Student: The target is exodeoxyribonuclease III from Otophysi: MCFTNLISLLMRLFGWIYRKVMISDDGVETPVFFDLETTGLDTSTCDIVQLSAISGENSFNAYMLPRCRMTDGAARVTGLTVHDGTLHLHRRPVSTTPHRQALTGFISFLKTVNRPFLVGHNSIRFDWPILMRVLKEFGLSEEFGEVVSGCVDTLSMSREMFRLERYSQPFLVLHFLRQTYGAHDATEDARTLQELYGVWKPS

The starting nanobody, numbered sequentially, is: QVQLVESGGGLVQAEGSLRLSCLVSGDTYDILGMGWYRQAPGKQREFVARIFSSGKTEYADSVRGRFTISKDNSKKTLYLQMGSLQPEDTAVYYCRLLLWPIYWGQGTQVTVSS

Predicted starting complex, target first:
């Protein structure tokens, strides 16, 4: 067993032990790790193309056909493109869900989690404003706000907790987990964020 | 950026009442919920009560019916009205916006004597 595999195993075991020891049956809030892929970087105008969330072993993922053009930068980074009215990931077609259905599905997923709060990387400045705007567009802000108590930004958290050269998610994953991962897949981004959060043990 | 200042704690007899306040200053996101948490000696920090952006409230079972959470958005102040206090309510009480950073300030001590 190589050194990297042992560290990953210990981090998973520690995460499991943390849940058993730190979670009381009353009063504990549960993190839900989420990530968005979008058409661009302008939080006021971009559209959601992928929404992924993970809590423990449970996951949610939805692709949405964007209602505005994918920027060249977003397409390059994410591998998501629109061709003939169909969404493609790395040039292979993917099934999409209408935005309203994707958002209501996401809320339903959150309802399965006890006292959920969202955790994302750079989410306070990026993912959160976009999600809240699109939820409002579909009249879902109140329903969402009755389920989710808040949002944690692991970029800000890592800057407060550590003195590092960089705080991007790929850097943090390599630094703390000694892994490289398939960046720009919202499901993988959410999964690796859950692993980071477990190692950091924020309280 | 964001500062949370809890106040209103103190020593009180069992069955007594206290009102805690939490002043929030700096850049805030008022669309998110706010909450009260507590940590008793030798125990983990636990949820007490929260108020959602919609105004909906939730309480831990141990305080339901005795505690009331409220907020005044114009004063950026969160309140916890605590009634019928018992010795097991003794703890340091913390307020929180459920935004980053999730960190715990000094809190306010509540001590309930029998």
């Amino acid at each position: 067993m190589c050194f990297t595999n042992l560290i990953s195993l210990l981090m998973r075991l520690f995460g499991w032990i943390y849940r058993k020891v730190m979670i009381s049956d009353d009063g504990v809030e549960t993190p839900v790790f989420f990530d968005l892929e979008t058409t661009g970087l302008d939080t006021s105008t971009c559209d959601i193309v992928q929404l992924s969330a993970i809590s423990g072993e449970n996951s949610f993922n939805a692709y949405m056909l964007p209602r505005c053009r994918m920027t060249d930068g977003a397409a390059r980074v994410t591998g998501l493109t629109v061709h003939d009215g169909t969404l493609h990931l790395h040039r292979r077609p993917v099934s999409t869900t209408p935005h309203r259905q994707a958002l209501t599905g996401f809320i339903s997923f959150l309802k399965t989690v006890n006292r959920p709060f969202l955790v994302g990387h750079n989410s306070i400045r990026f993912d959160w404003p976009i999600l809240m705007r699109v939820l409002k567009e579909f009249g879902l802000s109140e329903e969402f706000g009755e389920v989710v108590s808040g949002c944690v930004d692991t970029l800000s958290m890592s800057r407060e907790m550590f003195r590092l050269e960089r705080y991007s998610q790929p850097f943090l994953v390599l630094h703390f987990l000694r892994q490289t991962y398939g960046a720009h897949d919202a499901t993988e981004d959410a999964r690796t964020l859950q692993e980071l959060y477990g190692v950091w043990k924020p309280s | 950026q964001v500062q949370l200042v809890e106040s209103g704690g103190g020593l009180v007899q069992a069955e007594g009442s206290l009102r805690l306040s939490c002043l929030v200053s700096g850049d805030t996101y008022d669309i998110l919920g706010m909450g009260w948490y507590r940590q008793a000696p030798g125990k983990q920090r636990e949820f007490v009560a929260r108020i959602f952006s919609s105004g909906k409230t939730e309480y831990a079972d141990s305080v339901r019916g005795r505690f009331t959470i409220s907020k005044d958005n114009s004063k950026k102040t969160l309140y916890l009205q605590m009634g019928s206090l018992q010795p097991e309510d003794t703890a340091v009480y913390y307020c929180r916006l459920l935004l980053w950073p999730i960190y715990w300030g000094q809190g306010t001590q509540v001590t309930v004597s029998s």

All structures and binding verdicts here come from computation, not measurement.

With serine in place of the binder's Arg50, does it bind less or more avidly?

Tutor: Less avidly, by prediction. Neither the start nor this candidate has a reliable pose, so contacts cannot explain this CDR2 result.

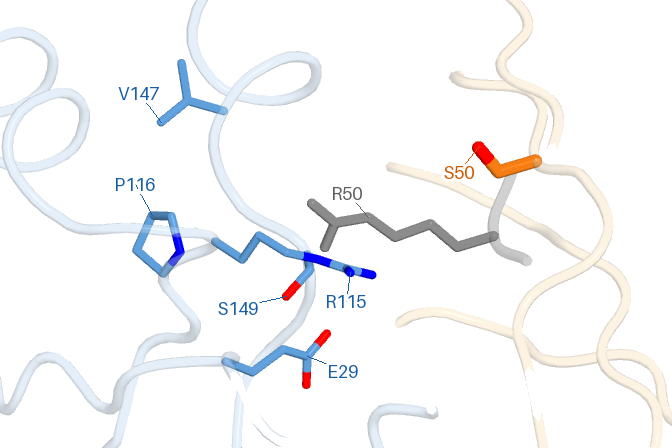
Serine in place of Arg50 near target Glu29 and Arg115, with the old side chain gray, the new orange and target residues blue. Here and below, any dashes link polar atoms that lie close in one sampled model; the discussion ignores those that don't recur across predictions.

Student: If asparagine in place of Lys56 were the only difference, would binding remain the same?

Tutor: No, it is predicted to decrease. This CDR2 substitution removes a positive charge, but the pose stays uncertain.

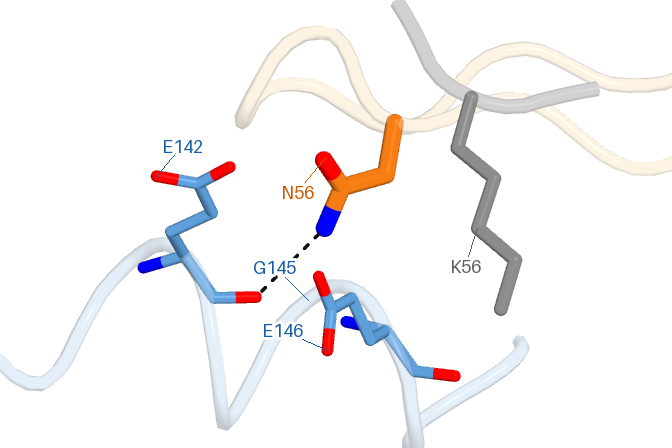
Asparagine in place of Lys56, with target Glu142, Gly145 and Glu146.

Student: Would you keep or drop leucine in place of Arg50, valine in place of Ser54 and phenylalanine in place of Ile102?

Tutor: Drop them; predicted binding suffers. Added hydrophobicity in CDR2 and CDR3 yields no dependable pose.

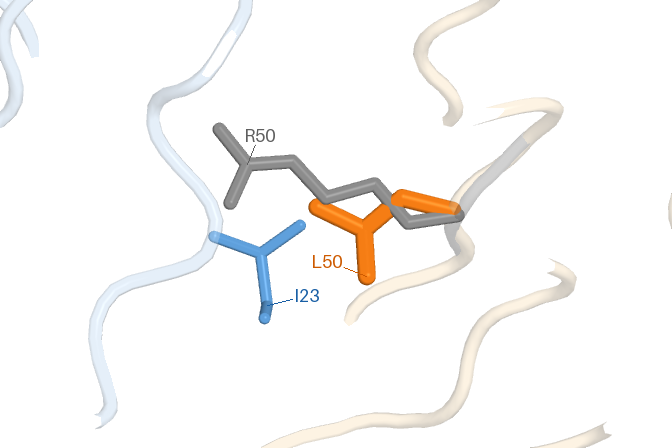
Leucine in place of Arg50 near target Ile23, with the old binder laid onto the new pose.

Student: Does glycine in place of Phe52 improve complementarity?

Tutor: No, modelled binding worsens. CDR2 loses an aromatic ring, with no trustworthy pose to interpret. The start remains the incumbent.

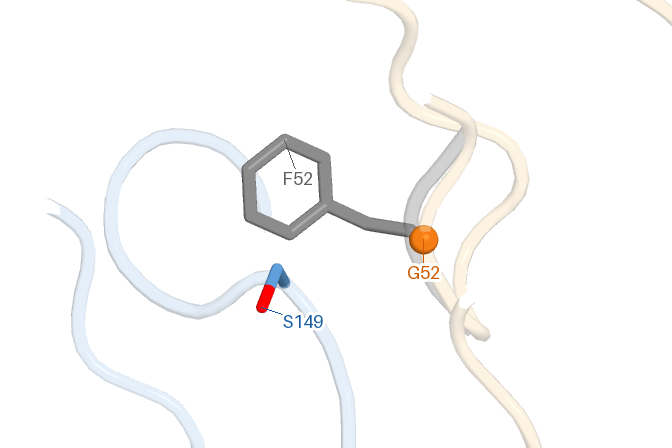
Glycine in place of Phe52 near target Ser149, with the old binder laid onto the new pose.

Student: Hypothetically, would leucine in place of Pro101 make binding worse or better?

Tutor: Far better, by prediction, making this the incumbent. A confident pose appears, with Leu101 in CDR3 resting against the target's helical Ser156, Met157 and Glu160. Leucine plausibly supplies nonpolar surface for that methionine, and removing proline may free the loop.

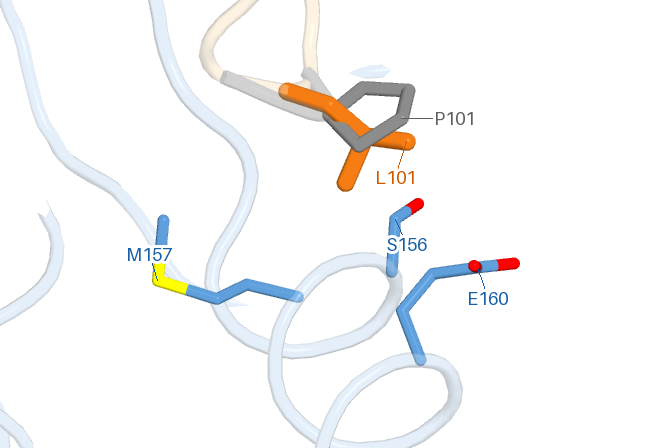
Leucine in place of Pro101, with target Ser156, Met157 and Glu160.

Student: Is binding less or more avid with glycine in place of Leu32, asparagine in place of Arg50 and histidine in place of Leu98?

Tutor: Less avid, as computed. In CDR1, Gly32 gives up leucine's packing on target Trp128, Gly150 and Cys151. Asn50 loses the salt bridge to target Glu29. His98 in CDR3 hydrogen-bonds to that glutamate but loses the backbone bond to target Cys151. Any of these losses could matter.

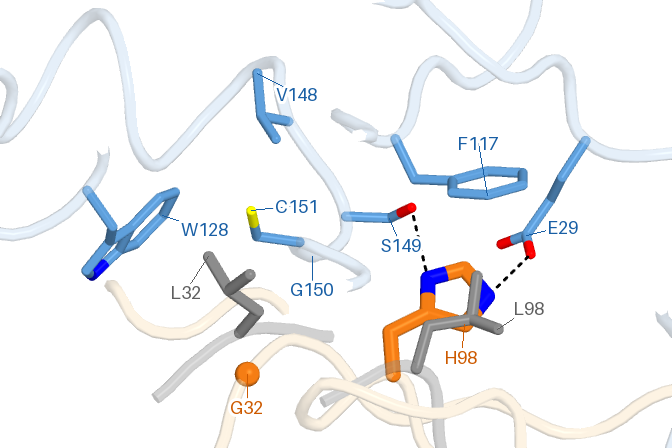
Histidine in place of Leu98 and glycine in place of Leu32, with target Glu29, Trp128 and Cys151.

Student: With isoleucine in place of Phe52, glutamate in place of Ser53 and phenylalanine in place of Leu98, would binding remain the same?

Tutor: No, it is expected to fall sharply. Phe52 covers target residues 146 to 149, whereas isoleucine reaches only Glu146 and Ser149. Glu53 finds no steady partner. Phe98 still meets target Phe117, but the backbone bond to Cys151 disappears, perhaps because the ring crowds it.

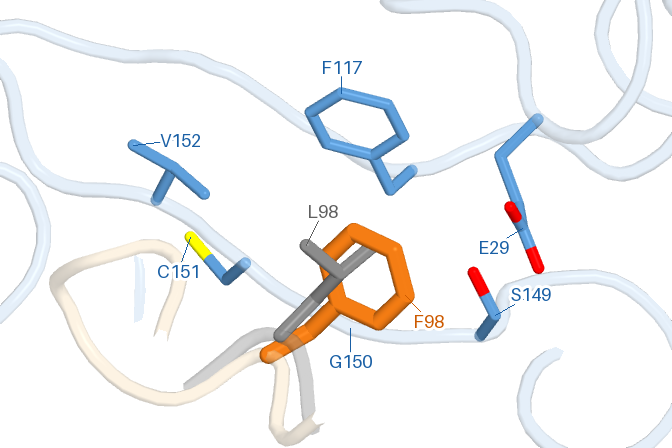
Phenylalanine in place of Leu98, with target Glu29, Phe117 and Cys151.

Student: Would you keep or drop isoleucine in place of Ser53?

Tutor: Either way; predicted binding hardly shifts, so the incumbent stays. Serine only grazes target Gly145, while isoleucine lies against Trp128, Gly145 and Val148 and bonds backbone to backbone with Gly145. The binder's Lys56 loses its hydrogen bond to target Glu146, possibly offsetting the gain.

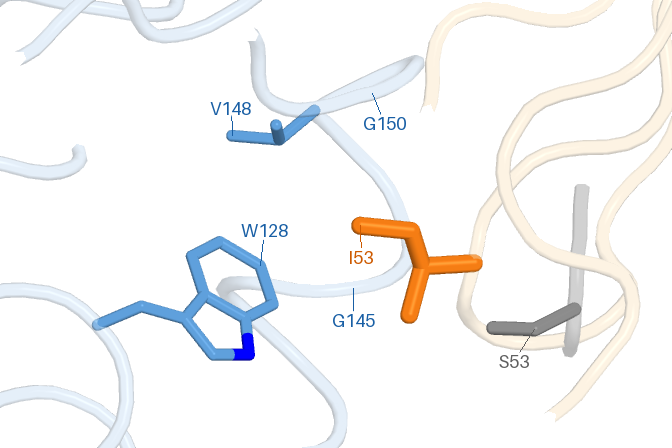
Isoleucine in place of Ser53, with target Trp128, Gly145 and Val148.

Student: Does complementarity improve with aspartate in place of Ser53, tyrosine in place of Arg96, asparagine in place of Leu101 and leucine in place of Ile102?

Tutor: No, modelled binding worsens greatly, and the pose becomes unreliable. In the incumbent, Arg96 forms a salt bridge with target Glu29, while Leu101 and Ile102 meet target Met157. Losing that charge and making position 101 polar are plausible causes, though neither is isolated.

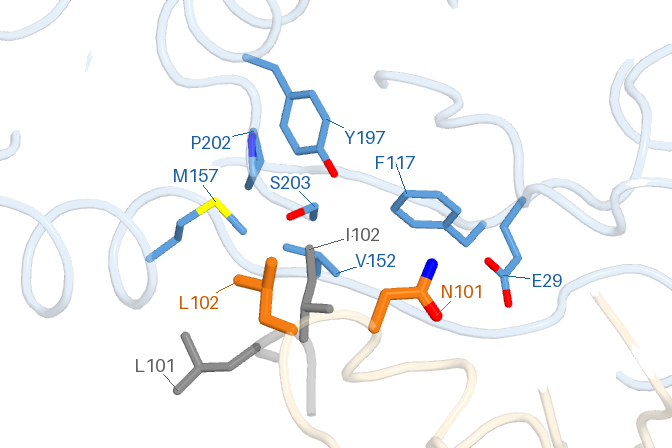
Asparagine in place of Leu101 and leucine in place of Ile102, laid onto the earlier pose near target Met157 and Pro202.

Student: Would lysine in place of Arg50, isoleucine in place of Leu99 and valine in place of Leu101 make binding worse or better?

Tutor: Much worse, by prediction. Lys50 keeps the charge but loses the salt bridge to target Glu29, suggesting that arginine's reach matters. Val101 retains leucine's partners, and position 99 still just brushes target Cys151. The binder's Arg96 also loses its bond to target Ser203, so the blame cannot be assigned.

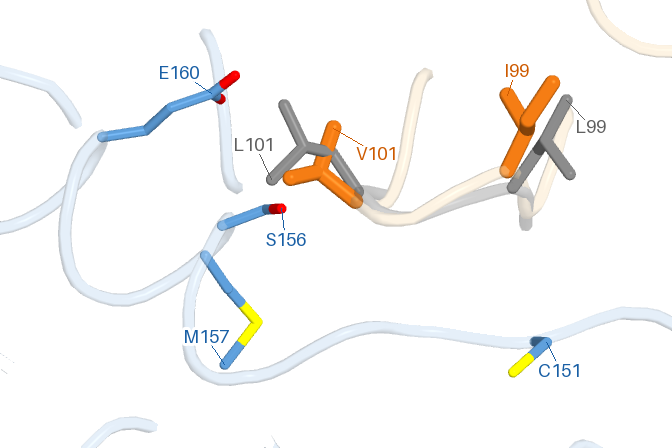
Valine in place of Leu101 and isoleucine in place of Leu99, with target Cys151 and Met157.

Student: Is binding less or more avid with aspartate in place of Glu58?

Tutor: Far less avid, as computed, and confidence in the pose vanishes. Glu58 in CDR2 has no steady target contact, so contacts do not explain this.

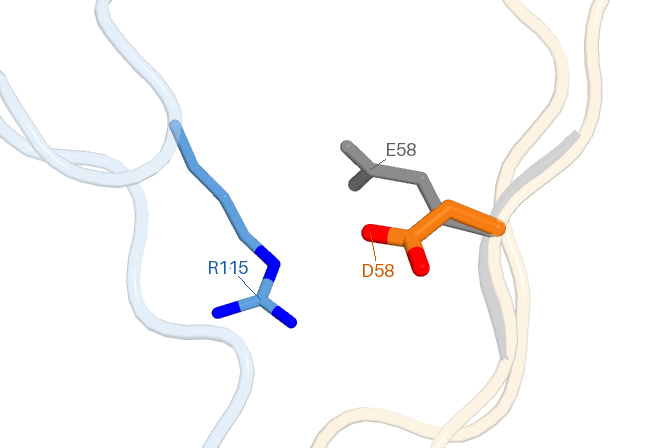
Aspartate in place of Glu58, laid onto the earlier pose near target Arg115.

Student: With tyrosine in place of Ile31, methionine in place of Phe52 and aspartate in place of Glu58, would binding remain the same?

Tutor: No, it is predicted to increase, and this becomes the incumbent. Position 31 still has no steady contact, Met52 keeps only target Val148 and Ser149, and Asp58 grazes target Arg115. The binder's Arg50 no longer crowds Arg115, perhaps easing repulsion. Since Asp58 alone fares badly, its effect evidently depends on context.

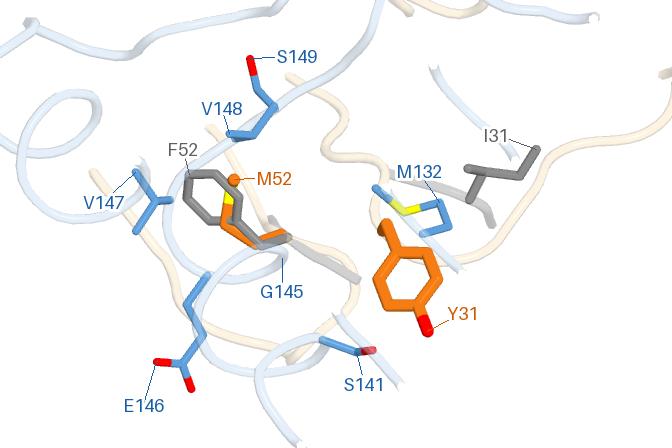
Methionine in place of Phe52 and tyrosine in place of Ile31, with target Val148 and Ser149.

Student: Would you keep or drop arginine in place of Tyr31, valine in place of Leu32, aspartate in place of Gly33 and valine in place of Leu98?

Tutor: Drop them; predicted binding suffers badly. Arg31 finds no steady partner, and Val32 loses target Gly150. Asp33 hydrogen-bonds to target Ser149 and Gly150, but glycine's backbone pairing with Ser149 goes. Val98 loses both target Phe117 and the Cys151 backbone bond, perhaps being too short.

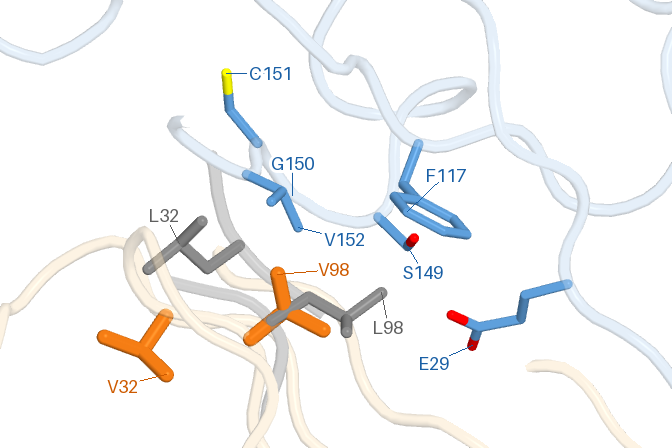
Valine in place of both Leu98 and Leu32, with target Phe117, Gly150 and Cys151.

Student: Does complementarity improve with proline in place of Met34, isoleucine in place of Ser53, aspartate in place of Tyr59 and alanine in place of Leu99?

Tutor: Yes, modelled binding improves, giving a new incumbent. Ile53 nestles against target Trp128 and Val148, with backbone bonds to Gly145 and Val148. Asp59 gains a backbone hydrogen bond to target Arg115, and the binder's framework Phe47 engages target Gly27 and Glu29. Positions 34 and 99 still make little or no contact. Ile53 alone is neutral in the earlier candidate, so the credit belongs to the set.

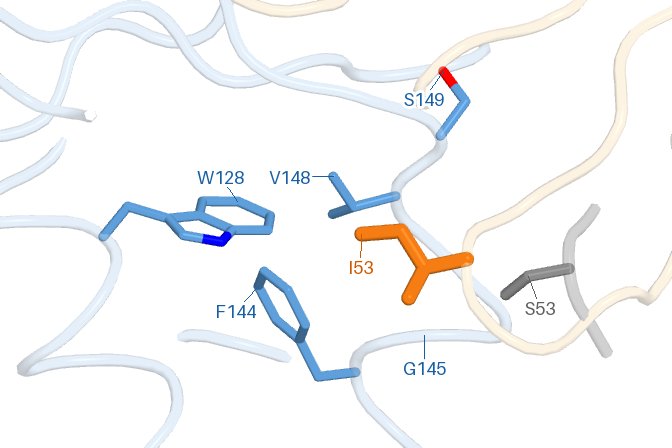
Isoleucine in place of Ser53, with target Trp128, Gly145, Val148 and Ser149.

Student: Would arginine in place of Ile51, histidine in place of Lys56 and glycine in place of Leu98 make binding worse or better?

Tutor: Far worse, by prediction. Arg51 and His56 only skim the target. Gly98 loses target Phe117 and the Cys151 backbone bond, the pose shifts, and the binder's Phe47 leaves target Gly27. Leu98 may be an anchor, although it never changes alone.

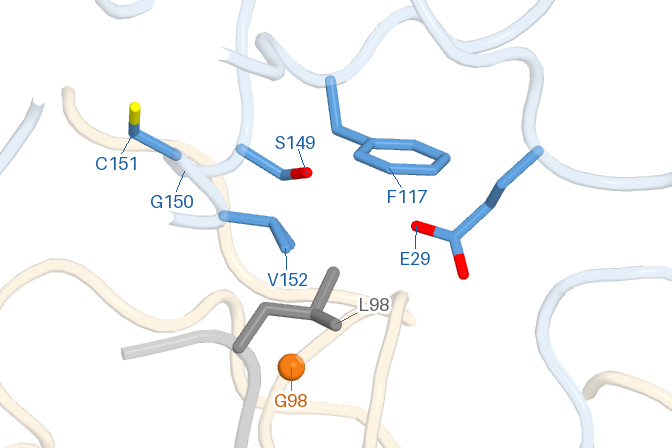
Glycine in place of Leu98, with target Phe117 and Cys151.

Student: Is binding less or more avid with threonine in place of Ser54?

Tutor: About equally avid, as computed, so serine stays. Threonine preserves the hydrogen bonds to target Gly145 and adds contact with Glu142, while the binder's Arg50 loses a bond to target Val147.

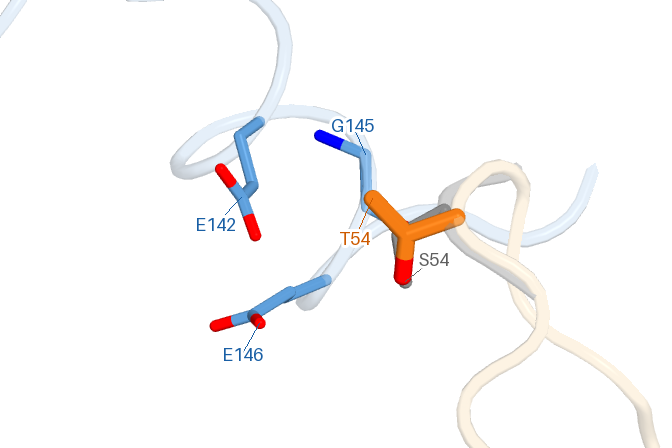
Threonine in place of Ser54, with target Glu142, Gly145 and Glu146.

Student: Which design is best overall?

Tutor: The incumbent, carrying Tyr31, Pro34, Met52, Ile53, Asp58, Asp59, Ala99 and Leu101, is predicted to bind far better than the start: QVQLVESGGGLVQAEGSLRLSCLVSGDTYDYLGPGWYRQAPGKQREFVARIMISGKTDDADSVRGRFTISKDNSKKTLYLQMGSLQPEDTAVYYCRLLAWLIYWGQGTQVTVSS

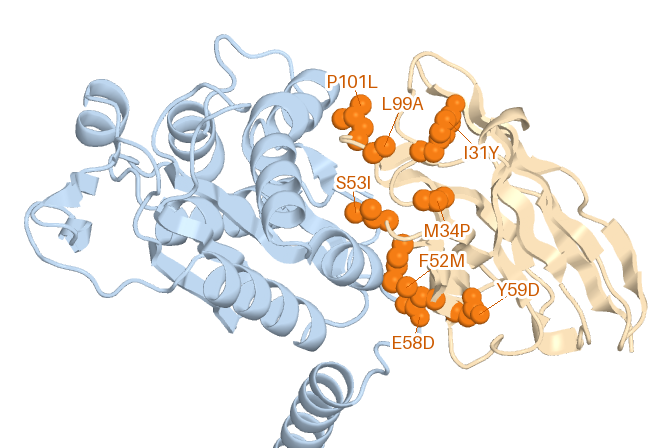
The final complex, with the target pale blue, the binder pale orange and side chains differing from the start as orange spheres.

Student: What does this target want from a binder?

Tutor: The predictions favor nonpolar side chains supported by backbone pairing. Leu101 against target Met157 is the only single substitution that helps. Binder Leu98 covers target Phe117, Leu32, Ile53 and Trp100 meet Trp128, and Met52 lies along residues 146 to 149. Backbone bonds join binder positions 33, 53, 54, 98 and 100 to the target between Gly145 and Asp153, with serine or threonine suiting 54. For charge, the predictions favor Arg50 and Arg96 against target Glu29 and, in the final context, Asp58 against Arg115.

They disfavor replacing either arginine or Leu98, shrinking Leu32, putting an acid at 33 or 53, and making 101 polar, though most of those warnings come from combined substitutions.